# Designing a Minibinder for a Phosphopantetheine Attachment Site: Reading an Interface One Mutation at a Time

The target is the phosphopantetheine attachment site from *Kibdelosporangium aridum*, a small helical domain. Proteins of this family carry a phosphopantetheine arm on a conserved serine. No laboratory test stands behind these notes: the structures and the effects on binding alike are computed, not measured.

Target sequence: MDSIEDAVVRIVTKEAQEYTGGPVTMDTELGSGGLGLSSLGLIRVLVCIEDELDADFDDEQVMSANIRTVRDIVSIARDCAGSLS

The site posed a problem of mixed chemistry. Its helices offered a greasy surface made of the target's Leu40, Ile43, Leu46, Val47, Val62 and Met63. Around it stood charged groups: the acids Glu50, Asp51 and Asp59, and the base Arg44. A binder had to cover the greasy part with side chains of suitable shape while giving the charges something agreeable to face.

The binder was a minibinder of 93 residues.

Starting sequence: SPNIRRFIVFVKLVKNDPSIEGLEKLISILDSLLKLKEKEGKDVEIIVKIEDEEGEVYPFKITRFSAKLVLSHLRSLYEKEGIGVRVRVEEVN

This is the structural model for those sequences.
């Protein structure tokens, strides 16, 4: 698991503190039926990732993405993490 | 720290509020605070605290990106569920 994947999994796991369904993988769903994150919880995850990775997130890209799984978050984070310092 | 200005924007979700005035006020407040942050850089910190209808508080560190995400979500709650907001801002030193 690369460093971006590891950061996303850690942040998502922290926000989904009540989740006990086993290992979080790239295919784990974020909402009901998966981690159970609320809409506000998902927004907190994105904000935490932006802060930790010093990512240059684009609101139009994020809002147009159909974010359903951990993989979807990782994909956005990879596209935007090029401004690390 | 006397070198950091911190603003906390308190947002409370209000069920069955037909008025968009709270959301419009929030937009104006965040735009003003973000402009201030852009002028002063690292010396300004903006946090939005959203209290949902059950009393749970969600804090958000605010940038241009996260403000747009939060506002998009709140507009959706207003439009789809009739949930309004009440807003106040406090500078904390």
């Amino acid at each position: 698991m690369d460093s971006i994947e590891d950061a996303v999994v850690r942040i998502v796991t922290k926000e989904a503190q009540e989740y006990t369904g086993g290992p979080v993988t790239m295919d784990t769903e974020l909402g009901s039926g998966g981690l159970g994150l609320s809409s506000l919880g998902l927004i907190r995850v994105l904000v935490c990732i932006e802060d930790e990775l010093d990512a240059d997130f684009d609101d139009e890209q994020v809002m147009s993405a159909n974010i359903r799984t951990v993989r979807d978050i990782v994909s956005i984070a990879r596209d935007c993490a090029g401004s690390l310092s | 720290s006397p070198n950091i200005r911190r603003f906390i924007v308190f947002v409370k979700l209000v069920k069955n509020d037909p008025s968009i005035e709270g959301l419009e006020k929030l937009i104006s407040i965040l735009d003003s605070l973000l402009k201030l942050k852009e002028k002063e850089g690292k010396d300004v910190e903006i946090i939005v605290k959203i209290e949902d209808e059950e009393g749970e508080v969600y804090p958000f560190k605010i940038t241009r990106f996260s403000a747009k995400l939060v506002l998009s979500h709140l507009r959706s709650l207003y439009e789809k569920e009739g949930i309004g907001v009440r807003v106040r801002v406090e500078e904390v030193n």

In its modelled complex, strand 3 and helix 2 of the binder did most of the work. From strand 3, Tyr58 and Phe60 covered the target's Leu40 and Arg44, with Phe60 also reaching Ile43, and Lys61 formed a salt bridge with Asp51. From helix 2, Phe65 and Leu69 lay over the hydrophobic surface, and Lys68 paired with Asp59. Ile50, on strand 2, added a contact with Leu40.

In each step below, a mutation was made in the best sequence so far, called the parent sequence. Before reading each outcome, try to predict it from the chemistry.

## Step 1: p.Ser76Tyr

Ser76 sat on helix 2 of the binder and made no steady contact with the target. The mutation replaced a small polar side chain with a large aromatic one.

If p.Ser76Tyr were made, binding of this binder to the target would probably be about the same. The parent sequence was kept.

Tyr76 made no steady contact either. The one change nearby was that the binder's His73 now touched the target's Ser39. The likely reason for the flat result is simple: a side chain that does not meet the target has little direct influence on binding.

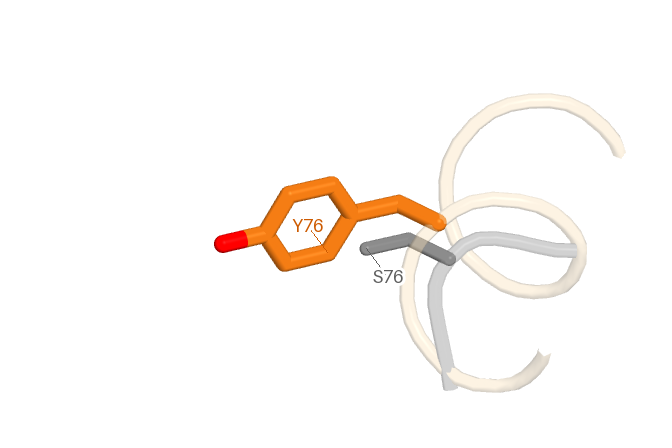
Close-up of p.Ser76Tyr, with the old side chain in gray and the new one in orange; target residues would be blue, but none is close enough to be drawn. Only one of the repeated predictions is pictured each time, with dashes for its possible hydrogen bonds; a bond that most other predictions lack is treated as absent in the text.

## Step 2: p.Lys68Arg

Lys68, also on helix 2, lay against the target's Asp59 and formed a salt bridge with it. The mutation exchanged one positively charged side chain for another.

Once the p.Lys68Arg variant was adopted, the binder was predicted to bind the target about as before. The parent sequence stayed in place.

Arg68 kept both the packing and the salt bridge with Asp59. Since either residue brings a positive charge to an acid, the two were probably interchangeable here.

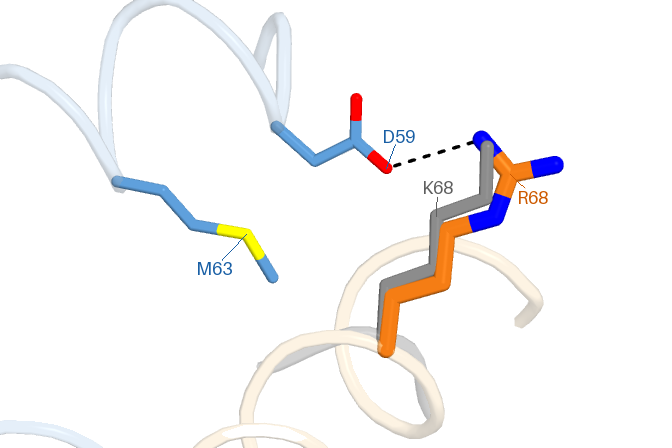
Close-up of p.Lys68Arg beside the target's Asp59 and Met63.

## Step 3: p.Tyr58Asp + p.Leu69Phe

Two mutations were made together. Tyr58, on strand 3, covered the target's Leu40 and Arg44. Leu69, on helix 2, sat among Ile43, Leu46, Val62 and Met63, a wholly hydrophobic neighbourhood. The first mutation put an acid in place of an aromatic ring; the second put an aromatic ring in place of a branched aliphatic chain.

With p.Tyr58Asp + p.Leu69Phe, the overall complex seemed much more loosely bound, according to the model. The parent sequence was retained.

The variant could not be placed reliably against the target, so no new contacts can be described. Asp58 would set a charge beside Leu40, which is a plausible source of trouble, but the pair was tested only as a pair and the blame cannot be divided.

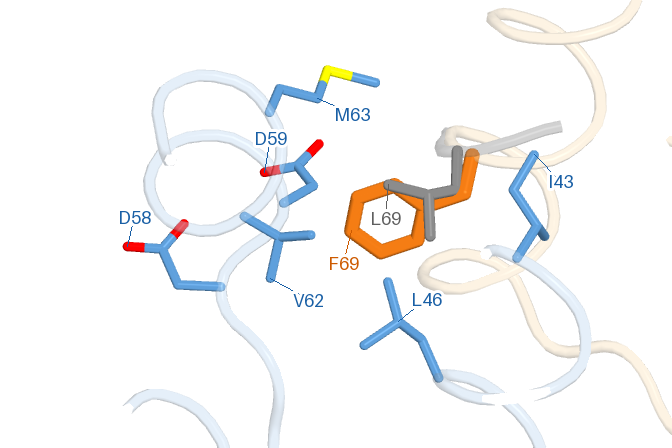
Close-up of p.Leu69Phe, one of the two mutations, near the target's Ile43, Leu46, Asp58, Asp59, Val62 and Met63.

## Step 4: p.Val70Arg

Val70, on helix 2, only grazed the target's Ile43. The mutation swapped a compact hydrophobic side chain for a long, charged one. Was so slight a contact worth protecting?

The predicted interface for p.Val70Arg against the target was likely far worse than that of the parent sequence, which therefore carried on unchanged.

The model lost its grip on how the two proteins fit together, and no contacts of Arg70 can be trusted. A plausible reading is that a bulky charge was poorly suited to a place beside Ile43. A residue can matter for what it leaves room for, even when it touches little.

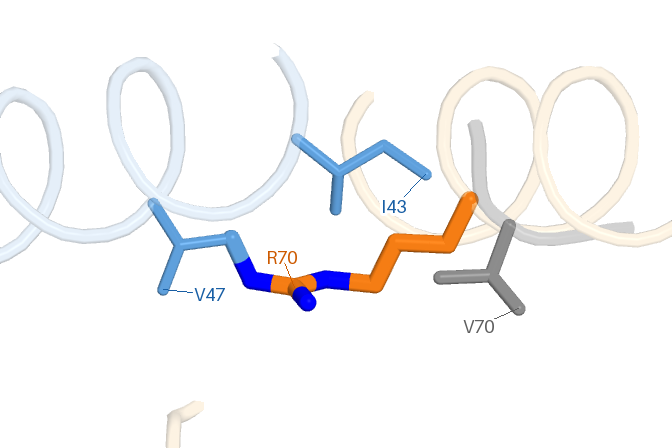
Close-up of p.Val70Arg near the target's Ile43 and Val47.

## Step 5: p.Phe60His

Phe60, on strand 3, lay over the target's Leu40, Ile43 and Arg44. Histidine keeps an aromatic ring, but a smaller and more polar one.

Honestly, the p.Phe60His mutant looked like a large step backward in the predictions. The parent sequence was kept.

Once more there was no dependable arrangement from which to read new contacts. The likely cause is polarity: the imidazole ring is less at home than a phenyl ring against Leu40 and Ile43. Being aromatic was apparently not enough.

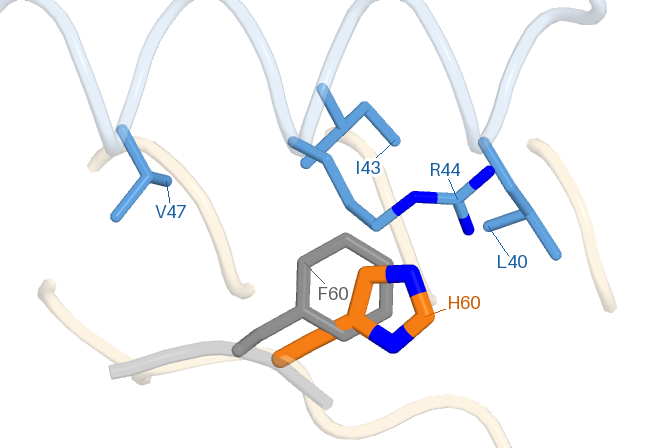
Close-up of p.Phe60His near the target's Leu40, Ile43, Arg44 and Val47.

## Step 6: p.Tyr58Phe + p.Phe65Leu

This step again joined two mutations. Tyr58 touched the target's Leu40 and Arg44; changing it to Phe removed only the hydroxyl group. Phe65, at the start of helix 2, had a wide set of contacts: Leu46, Glu50, Phe57, Asp58, Asp59 and Val62. Changing it to Leu gave a smaller, non-aromatic side chain.

What happened to predicted binding with p.Tyr58Phe + p.Phe65Leu is that it went up, and by a large margin. The double mutant became the new parent sequence.

Phe58 now met the target's Leu40 and Gly41, while Leu65 kept only Phe57, Asp59 and Val62. Elsewhere, the binder's Phe60 moved from Leu40 to Val47, and His73 gained Ser39. Thr63 lost its hydrogen bond to Glu50, and Ser66 lost its contact with Val47. On paper, then, the variant gave up several contacts and was still favored. A count of neighbours does not explain that, and the gain cannot yet be shared out between the two mutations.

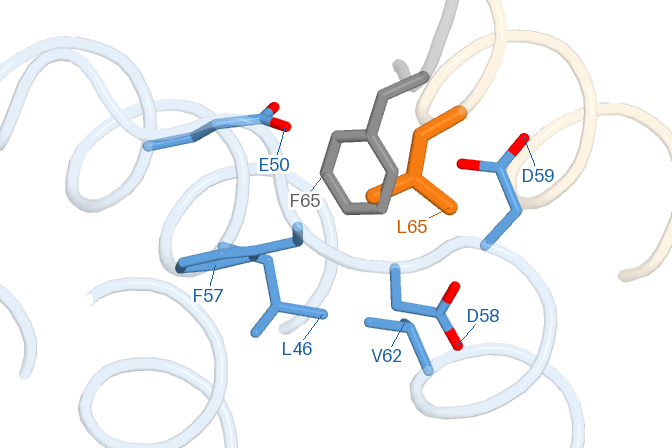
Close-up of p.Phe65Leu, one of the two mutations, near the target's Leu46, Glu50, Phe57, Asp58, Asp59 and Val62.

## Step 7: p.Pro59Glu

Pro59 lay on strand 3 between Phe58 and Phe60. Its backbone made a hydrogen bond to the target's Arg44. The mutation introduced a flexible, negatively charged side chain.

If p.Pro59Glu were made, binding of this binder to the target would probably be improved. The mutation was carried forward into the parent sequence.

Glu59 made only marginal contact with Arg44, and the backbone hydrogen bond was no longer seen. The contacts therefore do not account for the gain. One cautious inference is that a polar side chain suited this position, next to a charged target residue, better than the nonpolar ring of proline.

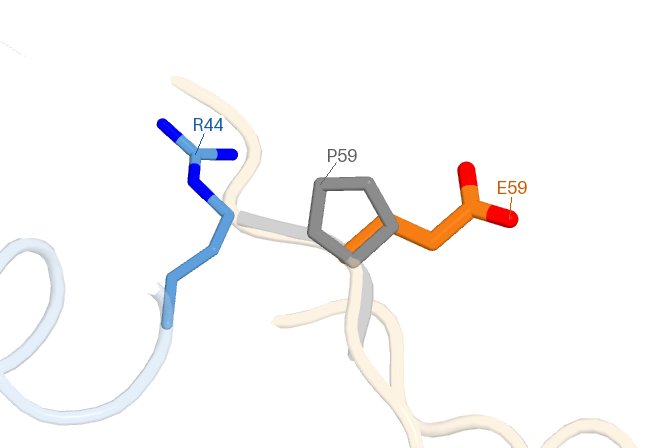
Close-up of p.Pro59Glu near the target's Arg44.

## Step 8: p.Ile50Arg

Ile50, on strand 2, rested against the target's Leu40. The mutation replaced this hydrophobic contact with a long, positively charged side chain.

Once the p.Ile50Arg variant was adopted, the binder was expected to bind the target more loosely. The parent sequence was not changed.

Arg50 found no steady partner on the target. The binder's Glu56 did gain a hydrogen bond to Ser38 and contacts with Leu40 and Arg44, but Phe58 lost Gly41, Leu69 lost Val62 and Val70 lost Ile43. The probable reason is that a charged side chain could not replace the greasy match between Ile50 and Leu40, and the new polar contacts did not make up for it.

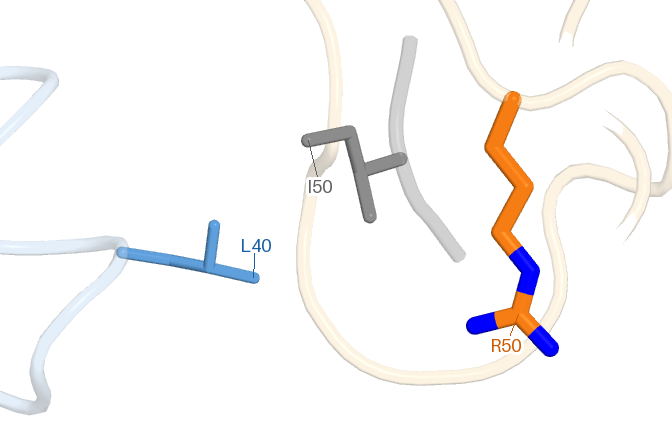
Close-up of p.Ile50Arg near the target's Leu40.

## Step 9: p.Leu65Phe

This mutation restored the original phenylalanine at position 65, now in the company of Phe58 and Glu59. Leu65 touched the target's Phe57, Asp59 and Val62.

With p.Leu65Phe, the overall complex seemed more loosely bound in the model. Leu65 stayed in the parent sequence.

Phe65 regained the whole wide set of contacts: Leu46, Glu50, Phe57, Asp58, Asp59 and Val62. More contacts came with a poorer prediction. This step isolated position 65, and it suggests that leucine contributed to the gain in Step 6. Perhaps the smaller side chain fitted with less crowding, though the contacts alone do not show it.

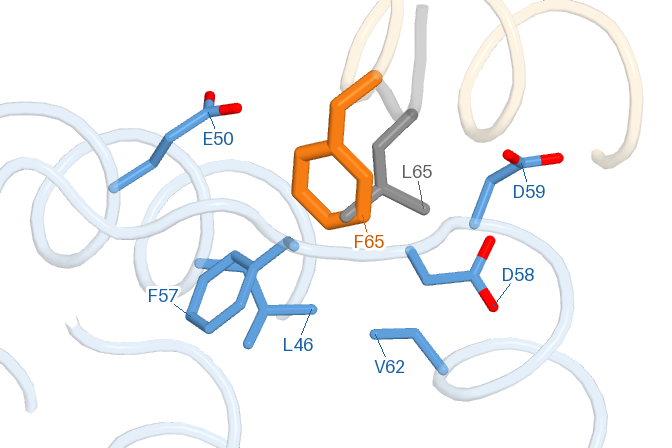
Close-up of p.Leu65Phe near the target's Leu46, Glu50, Phe57, Asp58, Asp59 and Val62.

## Step 10: p.Phe58Trp

Phe58, on strand 3, now covered the target's Leu40, Gly41 and Arg44. Tryptophan offered a larger aromatic surface at the same place.

The predicted interface for p.Phe58Trp against the target was likely worse than that of the parent sequence, so Phe58 remained.

Trp58 touched the same three residues, so the contacts do not explain the loss. Size is the natural suspect: the larger ring system may have been harder to accommodate.

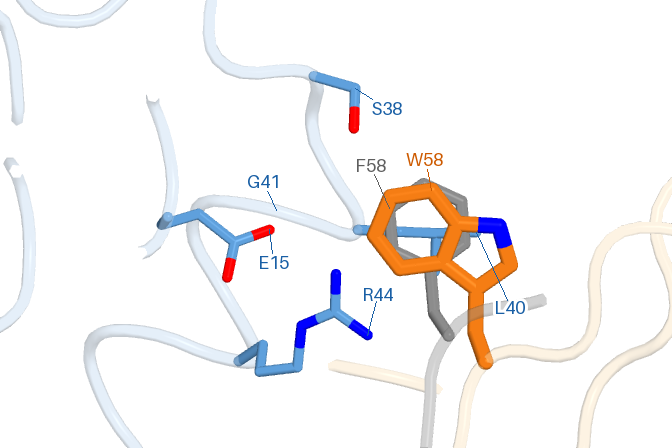
Close-up of p.Phe58Trp near the target's Glu15, Ser38, Leu40, Gly41 and Arg44.

## Step 11: p.Phe60His + p.Leu69Phe

Here two earlier substitutions met in one variant. Phe60 now lay against the target's Ile43, Arg44 and Val47, and Leu69 against Ile43, Val62 and Met63.

Honestly, the p.Phe60His + p.Leu69Phe mutant looked like a serious step backward by prediction. The parent sequence was kept.

No trustworthy placement emerged, so the new contacts are unknown. His60 had already been predicted to be very harmful alone in the starting design, and its polarity probably hurt here too. What Phe69 added remains open.

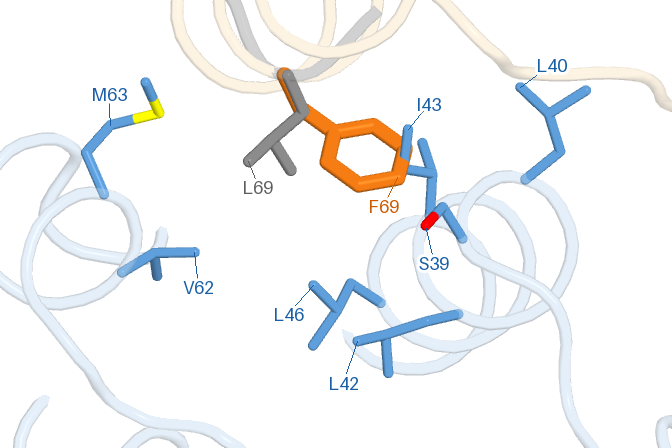
Close-up of p.Leu69Phe, one of the two mutations, with the variant laid onto the earlier design's placement near the target's Ser39, Leu40, Leu42, Ile43, Leu46, Val62 and Met63.

## Step 12: p.Thr63Ile + p.Leu65Phe

Thr63, in the loop before helix 2, barely reached the target's Glu50. Leu65 touched Phe57, Asp59 and Val62. The first mutation replaced a polar side chain with a hydrophobic one; the second brought back Phe65.

What happened to predicted binding with p.Thr63Ile + p.Leu65Phe is that it went down sharply. Neither mutation was adopted.

The model gave no firm position for the variant. Phe65 alone had cost less in Step 9, which suggests that Ile63 made matters worse. A hydrophobic side chain near the acidic Glu50 is a reasonable suspect, but Ile63 was never tried alone.

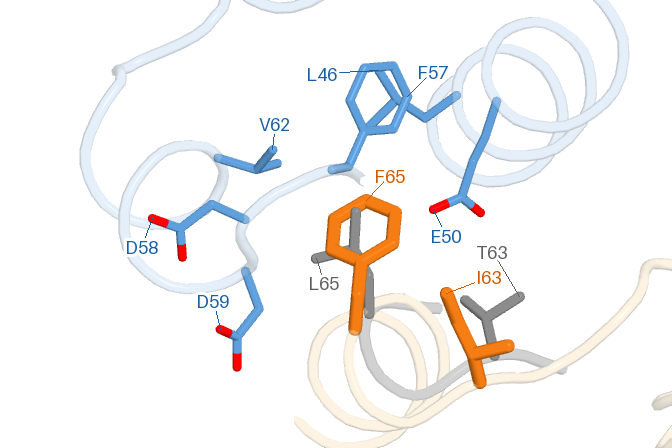
Close-up of p.Thr63Ile + p.Leu65Phe near the target's Leu46, Glu50, Phe57, Asp58, Asp59 and Val62.

## Step 13: p.Phe60Glu + p.Val70Glu

Both mutations placed an acid where a hydrophobic residue had been. Phe60 covered the target's Ile43, Arg44 and Val47, and Val70 lay against Ile43.

If p.Phe60Glu + p.Val70Glu were made, binding of this binder to the target would probably be badly compromised. The parent sequence remained as it was.

The predicted complex was too uncertain to yield contacts. Two negative charges facing the hydrophobic Ile43 offer a likely explanation, although the share of each cannot be told.

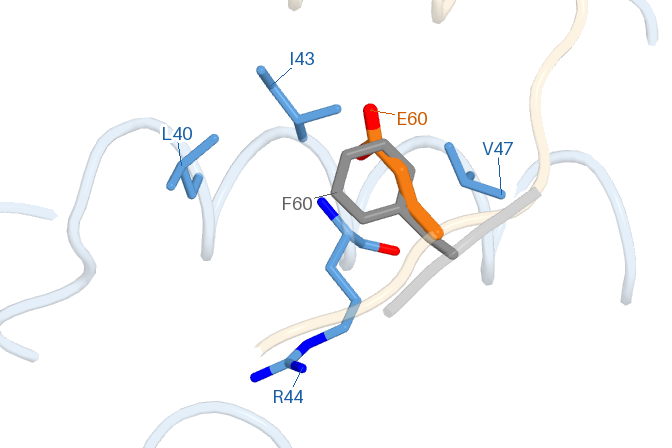
Close-up of p.Phe60Glu, one of the two mutations, with the variant laid onto the earlier design's placement near the target's Leu40, Ile43, Arg44 and Val47.

## Step 14: p.Leu65Asn + p.Ser72Val

Leu65 touched the target's Phe57, Asp59 and Val62, while Ser72, further along helix 2, only brushed Met63. One mutation made a hydrophobic position polar; the other did the reverse.

Once the p.Leu65Asn + p.Ser72Val variant was adopted, the binder was predicted to bind the target far more loosely. The parent sequence was retained.

No new contacts could be assigned with confidence. Asn65 would offer a polar group to Phe57 and Val62, which may well have hurt, but Val72 was changed at the same time and cannot be cleared.

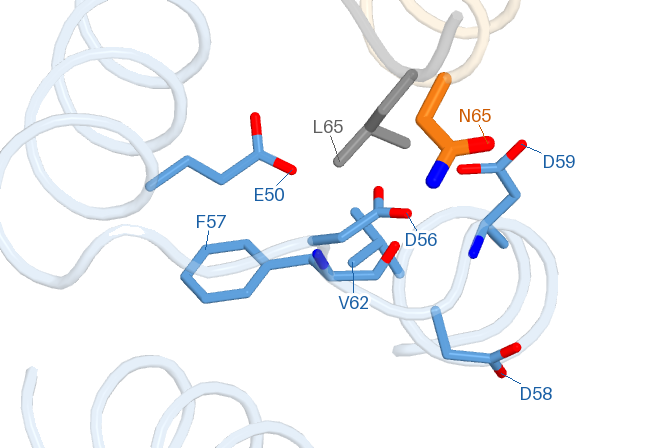
Close-up of p.Leu65Asn, one of the two mutations, with the variant laid onto the earlier design's placement near the target's Glu50, Asp56, Phe57, Asp58, Asp59 and Val62.

## Step 15: p.Lys61Asn

Lys61, on strand 3, held a salt bridge with the target's Asp51. Asparagine is polar too, but shorter and uncharged.

With p.Lys61Asn, the overall complex seemed much more loosely bound, as far as the model can tell. Lys61 was kept.

Asn61 lost the salt bridge and had only a faint contact with Val47. The binder's Lys68 also lost its packing against Asp59. The loss of the positive charge opposite Asp51 is the likeliest reason for the decline.

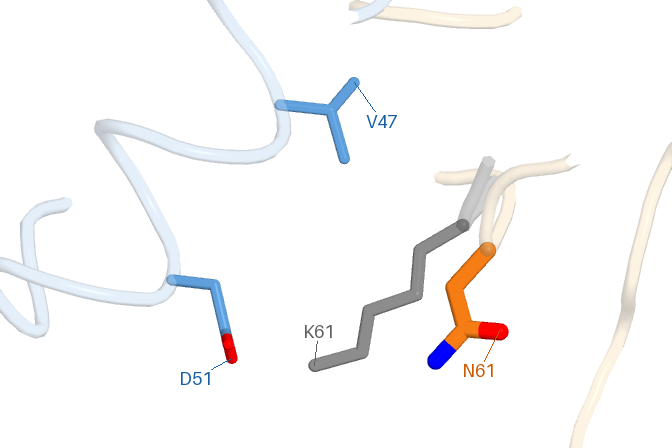
Close-up of p.Lys61Asn near the target's Val47 and Asp51.

## Step 16: p.Glu59Gln

Glu59, gained in Step 7, made only marginal contact with the target's Arg44. Glutamine has nearly the same size and stays polar, but carries no charge.

The predicted interface for p.Glu59Gln against the target was likely about equal to that of the parent sequence, and Glu59 was kept.

Gln59 grazed Arg44 just as lightly. The negative charge was therefore probably not essential, which fits the view that a polar side chain is what suits this position.

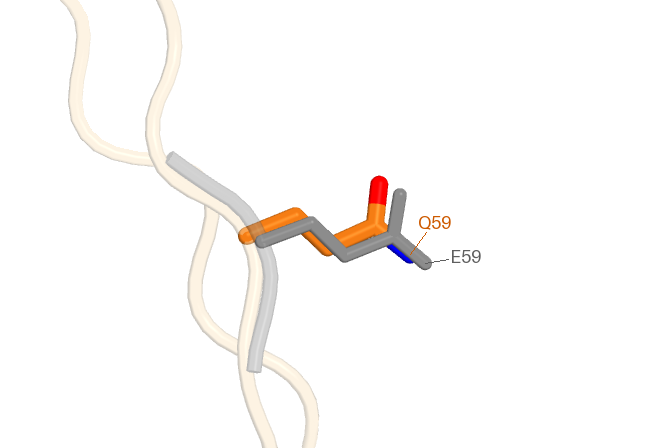
Close-up of p.Glu59Gln, where no target residue is close enough to be drawn.

## The Best Design

The best design overall was the parent sequence left after Step 7, carrying p.Tyr58Phe + p.Pro59Glu + p.Phe65Leu. It was predicted to bind far better than the starting design, and the model was confident of its interface.

Final sequence: SPNIRRFIVFVKLVKNDPSIEGLEKLISILDSLLKLKEKEGKDVEIIVKIEDEEGEVFEFKITRLSAKLVLSHLRSLYEKEGIGVRVRVEEVN

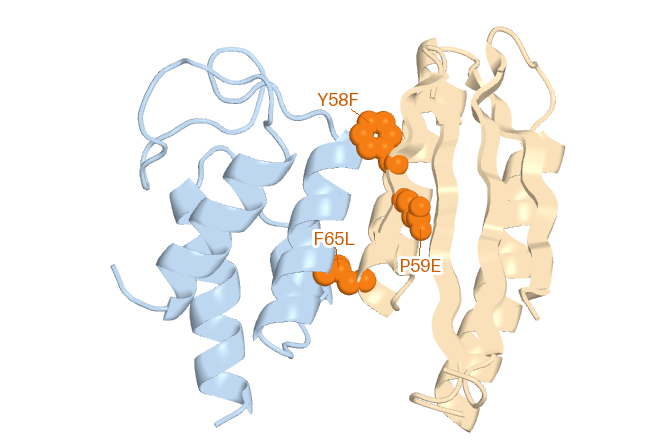
The whole final complex, with the target in pale blue, the binder in pale orange, and the side chains that differ from the start shown as orange spheres.

## What This Target Wants from a Binder

The predictions favor a hydrophobic core with charges placed precisely around it. On strand 3, position 60 calls for phenylalanine over the target's Ile43, Arg44 and Val47; histidine alone was predicted to be very damaging. Position 58 favors phenylalanine over tryptophan, while its advantage over tyrosine was seen only together with the change at position 65. On strand 2, position 50 should stay hydrophobic to meet Leu40.

On helix 2, position 65 favors leucine over phenylalanine, even though phenylalanine touches more of the target. Position 70 should not carry arginine, and glutamate there failed in company with another mutation. Leu69 sits well among Ile43, Val62 and Met63; phenylalanine there appeared only in poor pairs, so its own effect is unsettled.

The charges need matching partners. Position 61 wants lysine for Asp51, and position 68 wants a positive charge for Asp59, with lysine and arginine equally acceptable. Position 59 favors a polar side chain, glutamate or glutamine, over proline. Position 76, away from the target, matters little.

What the predictions warn against is polar or charged groups facing the greasy surface, loss of the lysine opposite Asp51, and the assumption that a larger side chain with more contacts must bind better.